Client: The target is a DUF3870 domain-containing protein from Eubacteriales; the name marks a domain of unknown function, and the sequence may be just one domain of the protein. The binder is a nanobody, a single-domain antibody fragment. Here are both chains, numbered sequentially from the first residue shown, so the nanobody's numbers follow no antibody scheme.
Target sequence: MTVYDRNTVYFSAYAKLPCEMPSAHLNQNLDIGLIINYETGIVVGMSCTLITSDTKDFLKSIIVGYPIKELGIEPLIEEIKFRFLGASQKAVCVVLKATYEKYLAWMEAQFAKD
Starting nanobody, the first baseline: QVQLQESGGGLVQAGGSLRLSCATSTHTISYYIFAWFRQAPGKEREFVAVLGRGGGSTDYANSVKNRFTISRDNAKNTVYLQMNSLKPEDTAVYYCAAAWSARNLGNEDDYKNWGQGTQVTVSS

In silico complex, binder last:
Amino acid sequence: MTVYDRNTVYFSAYAKLPCEMPSAHLNQNLDIGLIINYETGIVVGMSCTLITSDTKDFLKSIIVGYPIKELGIEPLIEEIKFRFLGASQKAVCVVLKATYEKYLAWMEAQFAKD
Amino acid sequence: QVQLQESGGGLVQAGGSLRLSCATSTHTISYYIFAWFRQAPGKEREFVAVLGRGGGSTDYANSVKNRFTISRDNAKNTVYLQMNSLKPEDTAVYYCAAAWSARNLGNEDDYKNWGQGTQVTVSS
Repeated sequence: MTVYDRNTVYFSAYAKLPCEMPSAHLNQNLDIGLIINYETGIVVGMSCTLITSDTKDFLKSIIVGYPIKELGIEPLIEEIKFRFLGASQKAVCVVLKATYEKYLAWMEAQFAKD
Repeated sequence: QVQLQESGGGLVQAGGSLRLSCATSTHTISYYIFAWFRQAPGKEREFVAVLGRGGGSTDYANSVKNRFTISRDNAKNTVYLQMNSLKPEDTAVYYCAAAWSARNLGNEDDYKNWGQGTQVTVSS
């Protein structure tokens, strides 16, 4: 059983899968969640739908451990574009950017001055 | 963006030792790749050593193998270069660099964050 620190928060978003994908069937959505420790600024976990176990593990190997607070989202996007050459690449990038924007909004709401 | 500051350079006799320090602005130092590069007068900057994420993997330029050791101290947020058996040809400005990801660990263009450098001078 995985227990996440009280300093972690879950953010998620979804995007439509390309219609050429074998898994693009009913619903047609890729949902990715990021678990972020807001003290360290590190992505400590992720979840996703409609991806096989090996594909999810590959994405986890890139995304978990990413210093999202210090670097923002673009270095992660560039790594995905270089290493994840599957049909869902664009959807993954769209969802990661959307999830990052939710993280930024949450951080602003919690820790902005005044 | 990670800020880096080198220190520990100076003048040393051939055969001597120095330890360079690279203070980092991050307390999550283990999530980055760190490298040392050096530039001698009139030469291009060259790779010296690299420390991979998690601290397990290291690699070195052939000219410094078995003489230099790259390491880190997570509690102090600092990367080190221990330089032993120094030679006059080791005289250079030494730079600390950091990246989250690199395609070619010895290529300076893969590193996004750099220190200002520290001078090492080895006298004969």
What does the site on the target look like?

Consultant: It is a patch where greasy and acidic residues sit side by side. Target helices supply Ile62, Leu71, Leu76 and Phe82, along with the acids Glu70, Glu78 and Glu79 and the helix residue Pro75. A strand adds Ile42, and loops add Thr40, Gly65, Tyr66 and Pro67. The starting nanobody meets this patch with two of its variable loops, CDR1 and CDR3. One caution covers everything that follows: structures and outcomes alike are computed, not measured, so treat each effect as a likely but unverified prediction.

Client: The first round is Thr28Asn, in CDR1. In the baseline, the binder's Thr28 packs against the target's Ile42 and does little else. What is the consequence for binding?

Consultant: Improvement, by the model's prediction, and a plain one. Asn28 keeps the packing on Ile42 and adds side-chain hydrogen bonds to the backbone of target Thr40 and to Glu70. A likely reason is that the amide side chain offers more hydrogen-bonding capacity than threonine's single hydroxyl, at little cost in size. The mutation is carried forward, so the baseline now has Asn28.

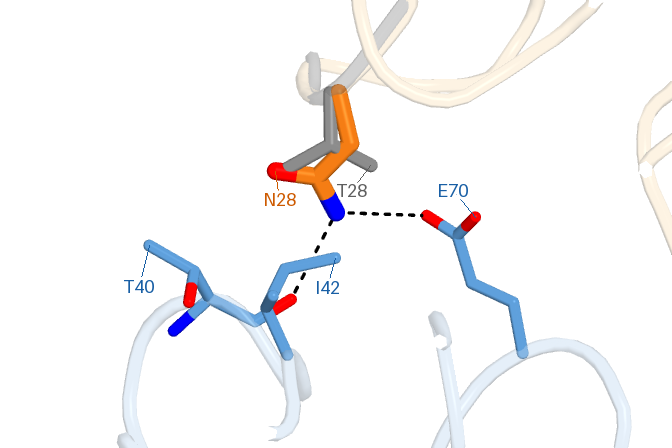
Thr28Asn in close-up, with the old side chain in gray, the new one in orange and target residues Thr40, Ile42 and Glu70 in blue. The close-ups each come from a single predicted structure, whose polar contacts are dashed; the text counts only contacts that most of the models share.

Client: Next is Ala102Val, in CDR3. Ala102 makes no steady contact with the target. Does the variant hold on more tightly?

Consultant: Seemingly not; its predicted grip stays similar. Val102 makes no steady target contact either. The extra greasy bulk presumably has nothing on the target to press against, which would fit a neutral result. The baseline is unchanged.

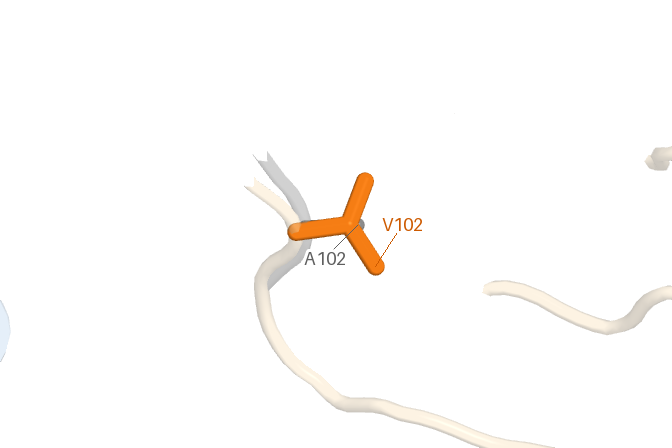
Ala102Val in close-up, where no target residue lies close enough to be drawn.

Client: Now Tyr32Ile, back in CDR1. The binder's Tyr32 packs on target Pro67 and hydrogen-bonds to Glu70. Does the variant gain or lose affinity compared with the baseline?

Consultant: It is predicted to lose affinity, and heavily. The model finds no placement for this variant that can be trusted, so there are no new contacts to describe. Isoleucine is greasy but has neither an aromatic ring nor a polar group, so the bond to Glu70 has no obvious replacement. That is an inference, but a simple one. The baseline keeps Tyr32.

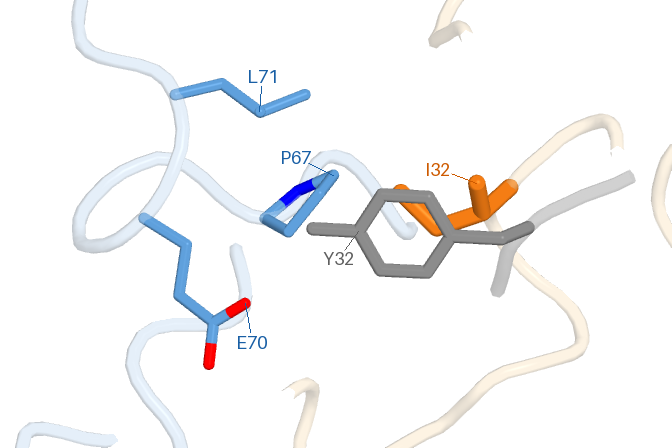
Tyr32Ile in close-up, with target residues Pro67, Glu70 and Leu71.

Client: The next round is Thr26Pro, at the start of CDR1. Thr26 hydrogen-bonds to the target's Glu70. Any binding penalty from this one?

Consultant: Yes, a penalty, and the prediction makes it a large one. Again the variant gets no dependable pose. Proline's side chain has no hydroxyl or other polar group, so it cannot renew the bond to Glu70, which probably contributes to the drop. Thr26 stays in the baseline.

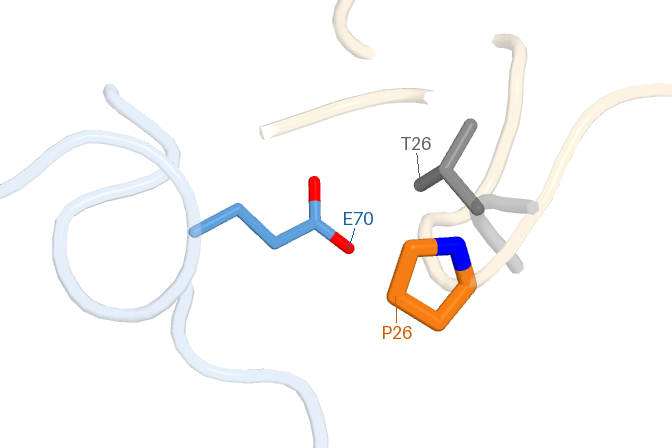
Thr26Pro laid onto the earlier design's pose, with target residue Glu70.

Client: The same position again, this time Thr26His. Histidine can at least form hydrogen bonds. Does it leave the binder better or worse than the baseline, where Thr26 bonds to Glu70?

Consultant: Worse, and by a wide margin in the prediction. The modelled complex is too uncertain to show what His26 would touch. Since histidine is polar, a lack of hydrogen-bonding ability is not the obvious culprit; its greater bulk may be, though the model does not show this directly. The baseline stands.

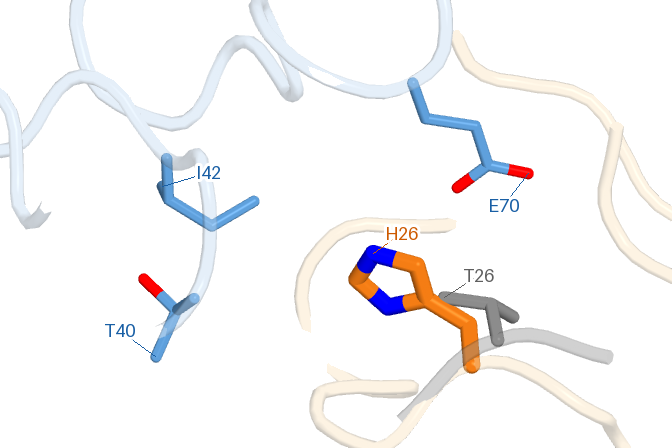
Thr26His in close-up, with target residues Thr40, Ile42 and Glu70.

Client: Then Asn28Arg, at the position that changed in the first round. Asn28 bonds to the backbone of Thr40 and to Glu70, and packs on Ile42. An arginine could pair with that glutamate's charge. Would it strengthen the grip?

Consultant: No, it is predicted to weaken the grip severely. No reliable arrangement emerges, so any pairing with Glu70 remains hypothetical. Arginine is much longer than asparagine, and a plausible reading is that it does not fit where the smaller side chain does. Opposite charge alone evidently does not rescue the modelled complex. Asn28 remains.

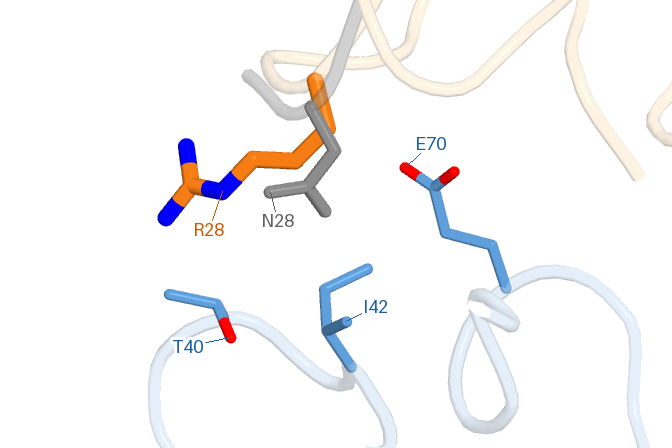
Asn28Arg in close-up, with target residues Thr40, Ile42 and Glu70.

Client: Back to Tyr32, now as Tyr32Asn. The tyrosine still packs on Pro67 and bonds to Glu70. A verdict on the consequence?

Consultant: Decline, and a steep one as predicted. The model cannot place the variant with any assurance. Asparagine is polar, unlike the isoleucine tried earlier, but it is small and has no aromatic ring to lay against Pro67. Taken together, the two results suggest that the site uses both the ring and the polar group of Tyr32. The baseline does not move.

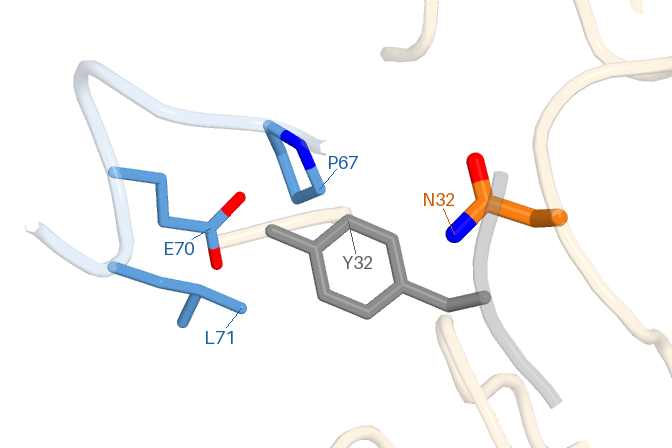
Tyr32Asn in close-up, with target residues Pro67, Glu70 and Leu71.

Client: Next, Trp100Asn in CDR3. Trp100 packs across target residues Tyr66, Pro67, Leu71, Leu76 and Glu79. Does the variant hold on more tightly?

Consultant: Seemingly not; its predicted grip loosens drastically, and the pose is no longer one to rely on. Trp100 covers a broad, mostly greasy surface, while asparagine is small and polar. Losing that coverage is the likely reason. Trp100 is kept.

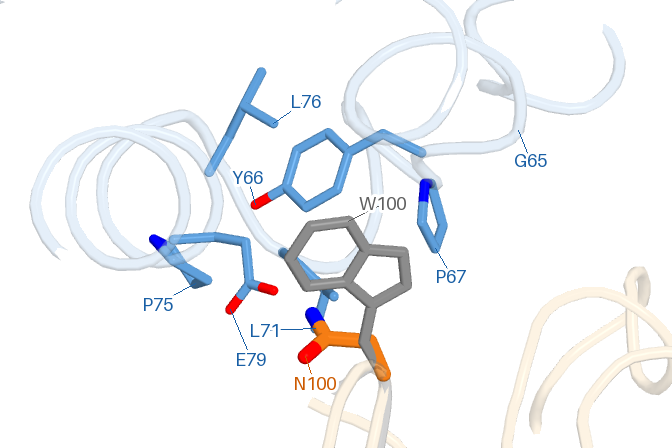
Trp100Asn laid onto the earlier design's pose, with target residues including Tyr66, Pro67, Leu71, Leu76 and Glu79.

Client: Now a different loop: Gly52Glu, in CDR2. Gly52 has no steady contact with the target. Does the variant gain or lose affinity against the baseline?

Consultant: It gains affinity in the prediction, and plainly so. Yet Glu52 makes no steady target contact either, so the contacts do not explain the gain. It is safer to leave the cause open than to invent one. The mutation is carried forward, and the baseline now combines Asn28 with Glu52.

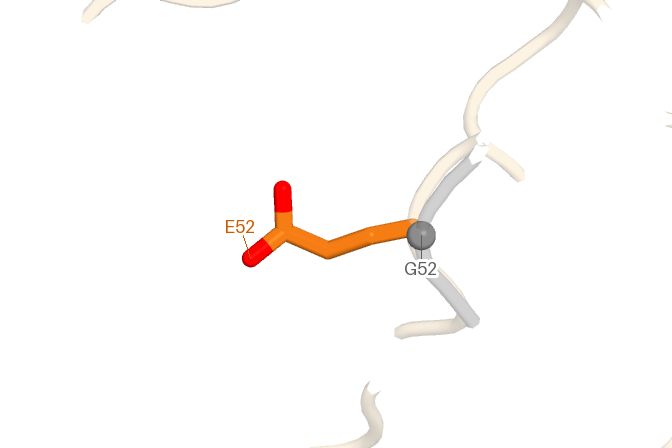
Gly52Glu in close-up, where no target residue lies close enough to be drawn.

Client: With that new baseline, Tyr32Ile comes up again. Tyr32 now packs on Leu71 as well as Pro67, and still bonds to Glu70. Any binding penalty this time?

Consultant: Yes, a penalty, and once more a large one by prediction. The variant still has no pose worth interpreting. Glu52 does not make the position any more forgiving, and the same inference applies: isoleucine supplies grease without the ring or the polar group. Tyr32 stays.

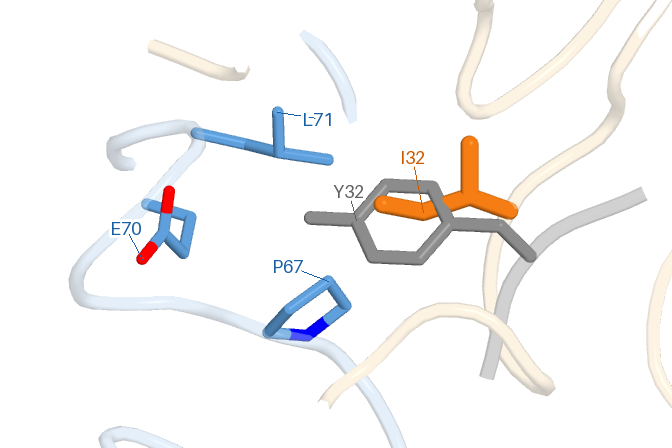
Tyr32Ile on the newer baseline, with target residues Pro67, Glu70 and Leu71.

Client: Next is Ser101Gln, in CDR3. Ser101 hydrogen-bonds to the target's Glu79. Does the longer side chain leave binding better or worse than the baseline?

Consultant: Neither; predicted binding looks about equal. Gln101 keeps the hydrogen bond to Glu79 and also packs against that same residue. Both side chains are polar and uncharged, which probably explains why the bond survives. The added packing brings no visible benefit, so the baseline keeps Ser101.

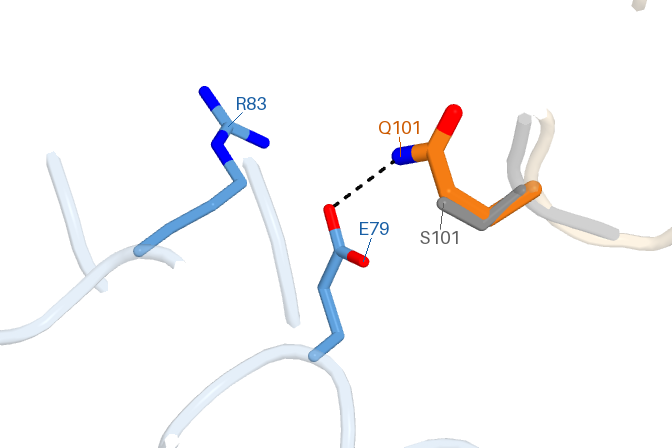
Ser101Gln in close-up, with target residues Glu79 and Arg83.

Client: Tyr32 again, as Tyr32Thr. Threonine has a hydroxyl, as tyrosine does. Given the baseline's packing on Pro67 and Leu71 and its bond to Glu70, would this strengthen the grip?

Consultant: No, the model expects a far weaker grip, without a pose firm enough to show new contacts. The hydroxyl is there, but on a much smaller side chain with no ring. This suggests that a polar group by itself is not enough here, in line with the asparagine result. The baseline holds.

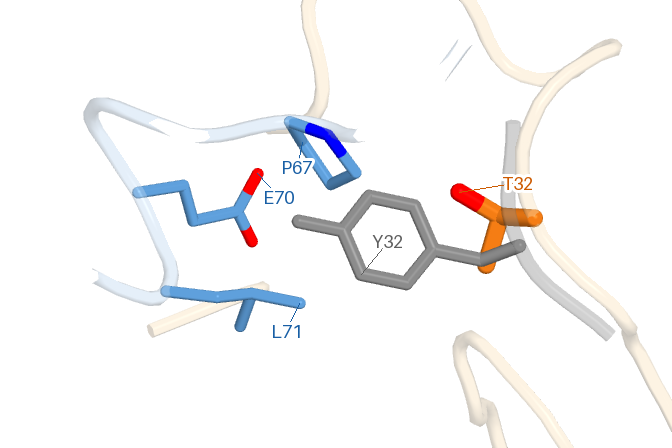
Tyr32Thr in close-up, with target residues Pro67, Glu70 and Leu71.

Client: And Trp100Asp? The tryptophan still packs on Tyr66, Pro67, Leu71, Leu76 and Glu79. One word again.

Consultant: Decline, with a large predicted loss. No trustworthy pose comes out. Aspartate gives up the broad aromatic surface, as asparagine did, and it also brings a negative charge towards a patch that already holds Glu79. Either could contribute. Trp100 remains in the baseline.

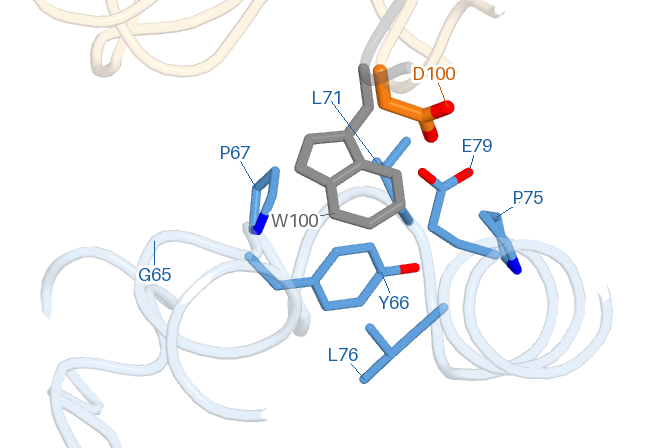
Trp100Asp laid onto the earlier design's pose, with target residues including Tyr66, Pro67, Leu71, Leu76 and Glu79.

Client: What about Tyr32Arg? It would replace the packing on Pro67 and Leu71 and the bond to Glu70 with something long and positively charged. Does the binder hold on more tightly?

Consultant: Seemingly not; its grip is predicted to loosen greatly. This time there are contacts to read. Arg32 packs on Pro67 and forms a salt bridge, a pairing of opposite charges, with Glu70. It no longer packs on Leu71, however, and neighbouring contacts disappear: the backbone hydrogen bond between the binder's Gln1 and Glu70, Thr26's bond to Glu70, and Asn28's bond to the backbone of Thr40. The likely lesson is that one new charge pair does not make up for those combined losses. Tyr32 stays.

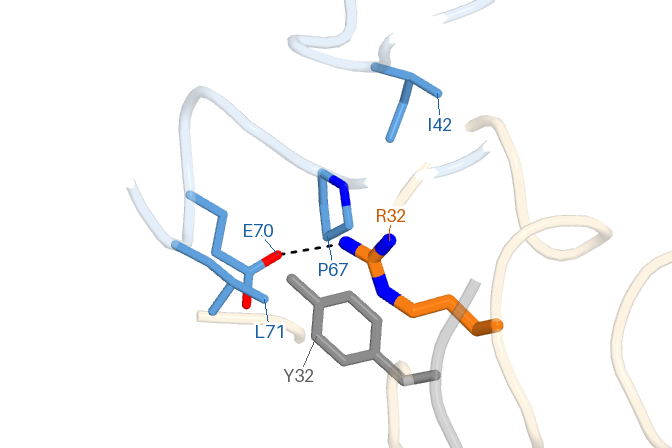
Tyr32Arg in close-up, with target residues Ile42, Pro67, Glu70 and Leu71.

Client: Its neighbour next: Tyr31Phe, which removes only a hydroxyl. Tyr31 packs on target Ile42 and Gly65. Is affinity gained or lost against the baseline?

Consultant: Neither; affinity is predicted to be conserved. Phe31 packs on the same two residues. The ring seems to do the work here, and the hydroxyl, which makes no target hydrogen bond in the baseline, appears dispensable. With no gain, the baseline keeps Tyr31.

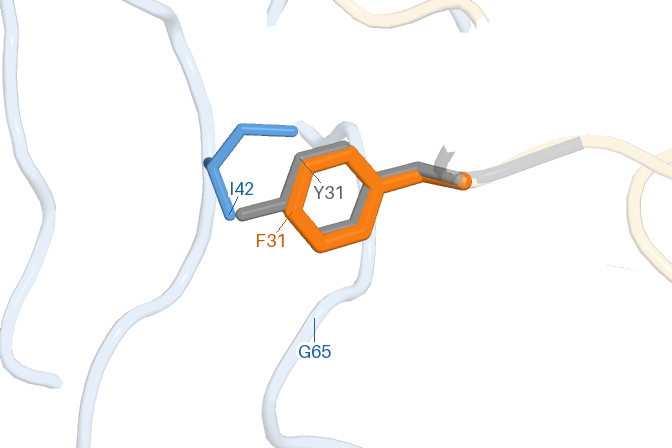
Tyr31Phe in close-up, with target residues Ile42 and Gly65.

Client: Trp100 once more, as Trp100Val, so the side chain stays greasy where the tryptophan packs on Tyr66, Pro67, Leu71, Leu76 and Glu79. Any penalty?

Consultant: Yes, a penalty, and the prediction puts it among the large ones, with the pose again left unsettled. Valine is greasy but far smaller and not aromatic. Greasiness alone therefore seems insufficient, and size looks important at this position. The baseline is unchanged.

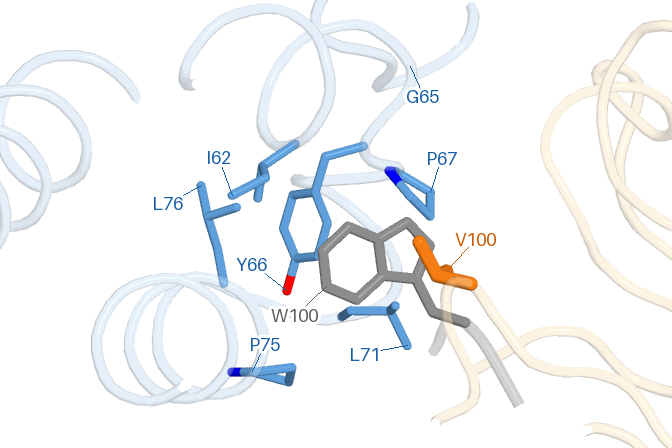
Trp100Val in close-up, with target residues including Tyr66, Pro67, Leu71 and Leu76.

Client: Then Arg103Pro, also in CDR3. Arg103 forms a salt bridge with the target's Glu79 and packs on Phe82. Is the binder better or worse off?

Consultant: Worse, by a large predicted margin, and the model commits to no clear pose. Proline is uncharged, so the salt bridge to Glu79 cannot be remade, which is a reasonable partial explanation. Arg103 stays.

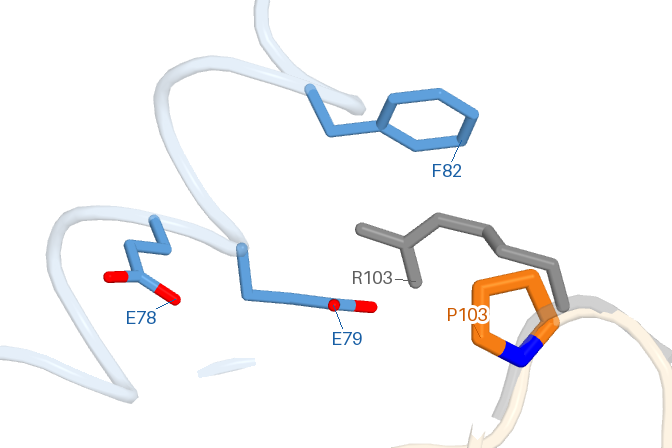
Arg103Pro laid onto the earlier design's pose, with target residues Glu78, Glu79 and Phe82.

Client: Next, Tyr31Arg. In the baseline the tyrosine packs on Ile42 and Gly65. Would an arginine strengthen the grip?

Consultant: No, it is predicted to weaken it severely, and no new contacts can be read with confidence. Phenylalanine is tolerated here and arginine is not, which suggests that this spot beside Ile42 suits an uncharged aromatic ring better than a charged chain. The baseline keeps Tyr31.

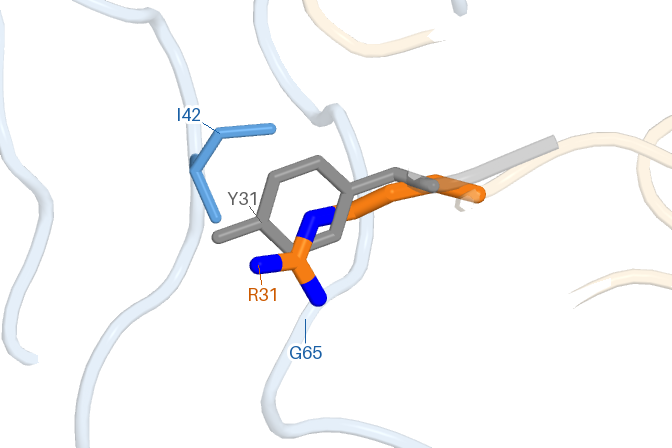
Tyr31Arg in close-up, with target residues Ile42 and Gly65.

Client: And Thr26Val, where the side chain stays nearly the same size but loses the hydroxyl that could bond to Glu70. One word?

Consultant: Decline, in the prediction; a plain loss, though not as severe as with proline or histidine here. Val26 keeps only a marginal contact with Glu70. The next residue, His27, now packs on Thr40 and makes a backbone hydrogen bond to Glu70, but Asn28 loses its bonds to Thr40 and Glu70 and its packing on Ile42. Valine's lack of a polar group is the probable trigger. Thr26 stays in the baseline.

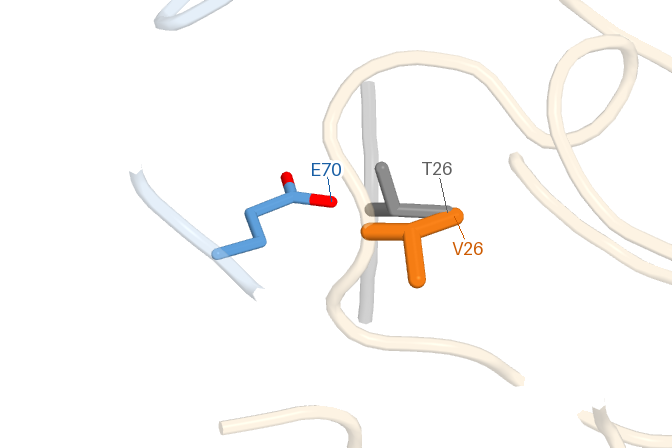
Thr26Val in close-up, with target residue Glu70.

Client: So which design comes out best overall, and how does it compare with the start?

Consultant: The best is the baseline carrying Thr28Asn and Gly52Glu together, and it is predicted to bind far better than the starting nanobody. Confidence in its modelled interface is only moderate.
Best design: QVQLQESGGGLVQAGGSLRLSCATSTHNISYYIFAWFRQAPGKEREFVAVLERGGGSTDYANSVKNRFTISRDNAKNTVYLQMNSLKPEDTAVYYCAAAWSARNLGNEDDYKNWGQGTQVTVSS

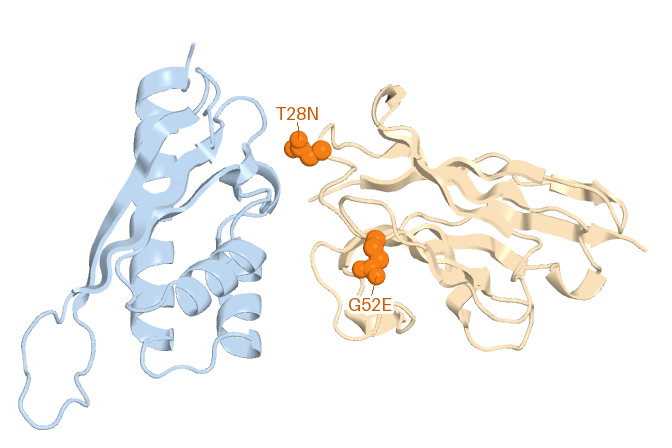
The whole complex of the best design, with the target in pale blue, the binder in pale orange, and the side chains that differ from the start, Asn28 and Glu52, as orange spheres.

Client: What does this target want from a binder, then?

Consultant: The predictions favor a nanobody that sets broad aromatic side chains on the greasy part of the patch and polar or positive ones beside its acids. Position 100 is the clearest case. It wants a large aromatic like Trp100 spread over Tyr66, Pro67, Leu71 and Leu76, and small replacements fail whether polar, charged or greasy. Position 32 wants tyrosine, with a ring for Pro67 and Leu71 and a polar group for Glu70; side chains offering only part of that fall well short, and so does arginine despite its salt bridge.

Position 31 wants an uncharged aromatic against Ile42 and Gly65, with or without the hydroxyl. Position 26 favors a small polar residue such as threonine next to Glu70. Position 28 favors asparagine, which serves Thr40, Ile42 and Glu70 at once, over threonine and especially over arginine. At 103, a positive charge facing Glu79 looks valuable, although proline is the only alternative tried. Position 101 is more relaxed, accepting serine or glutamine beside Glu79. Lys112 pairs with Glu78 in the best design, but no round tests it.

Away from the contacts, Glu52 is favored for reasons the model leaves unclear, while valine at 102 changes little. What to avoid, then, is shrinking the aromatics at 32 and 100, putting arginine into CDR1 at 28, 31 or 32 in the hope that the target's acids will reward it, and disturbing Thr26.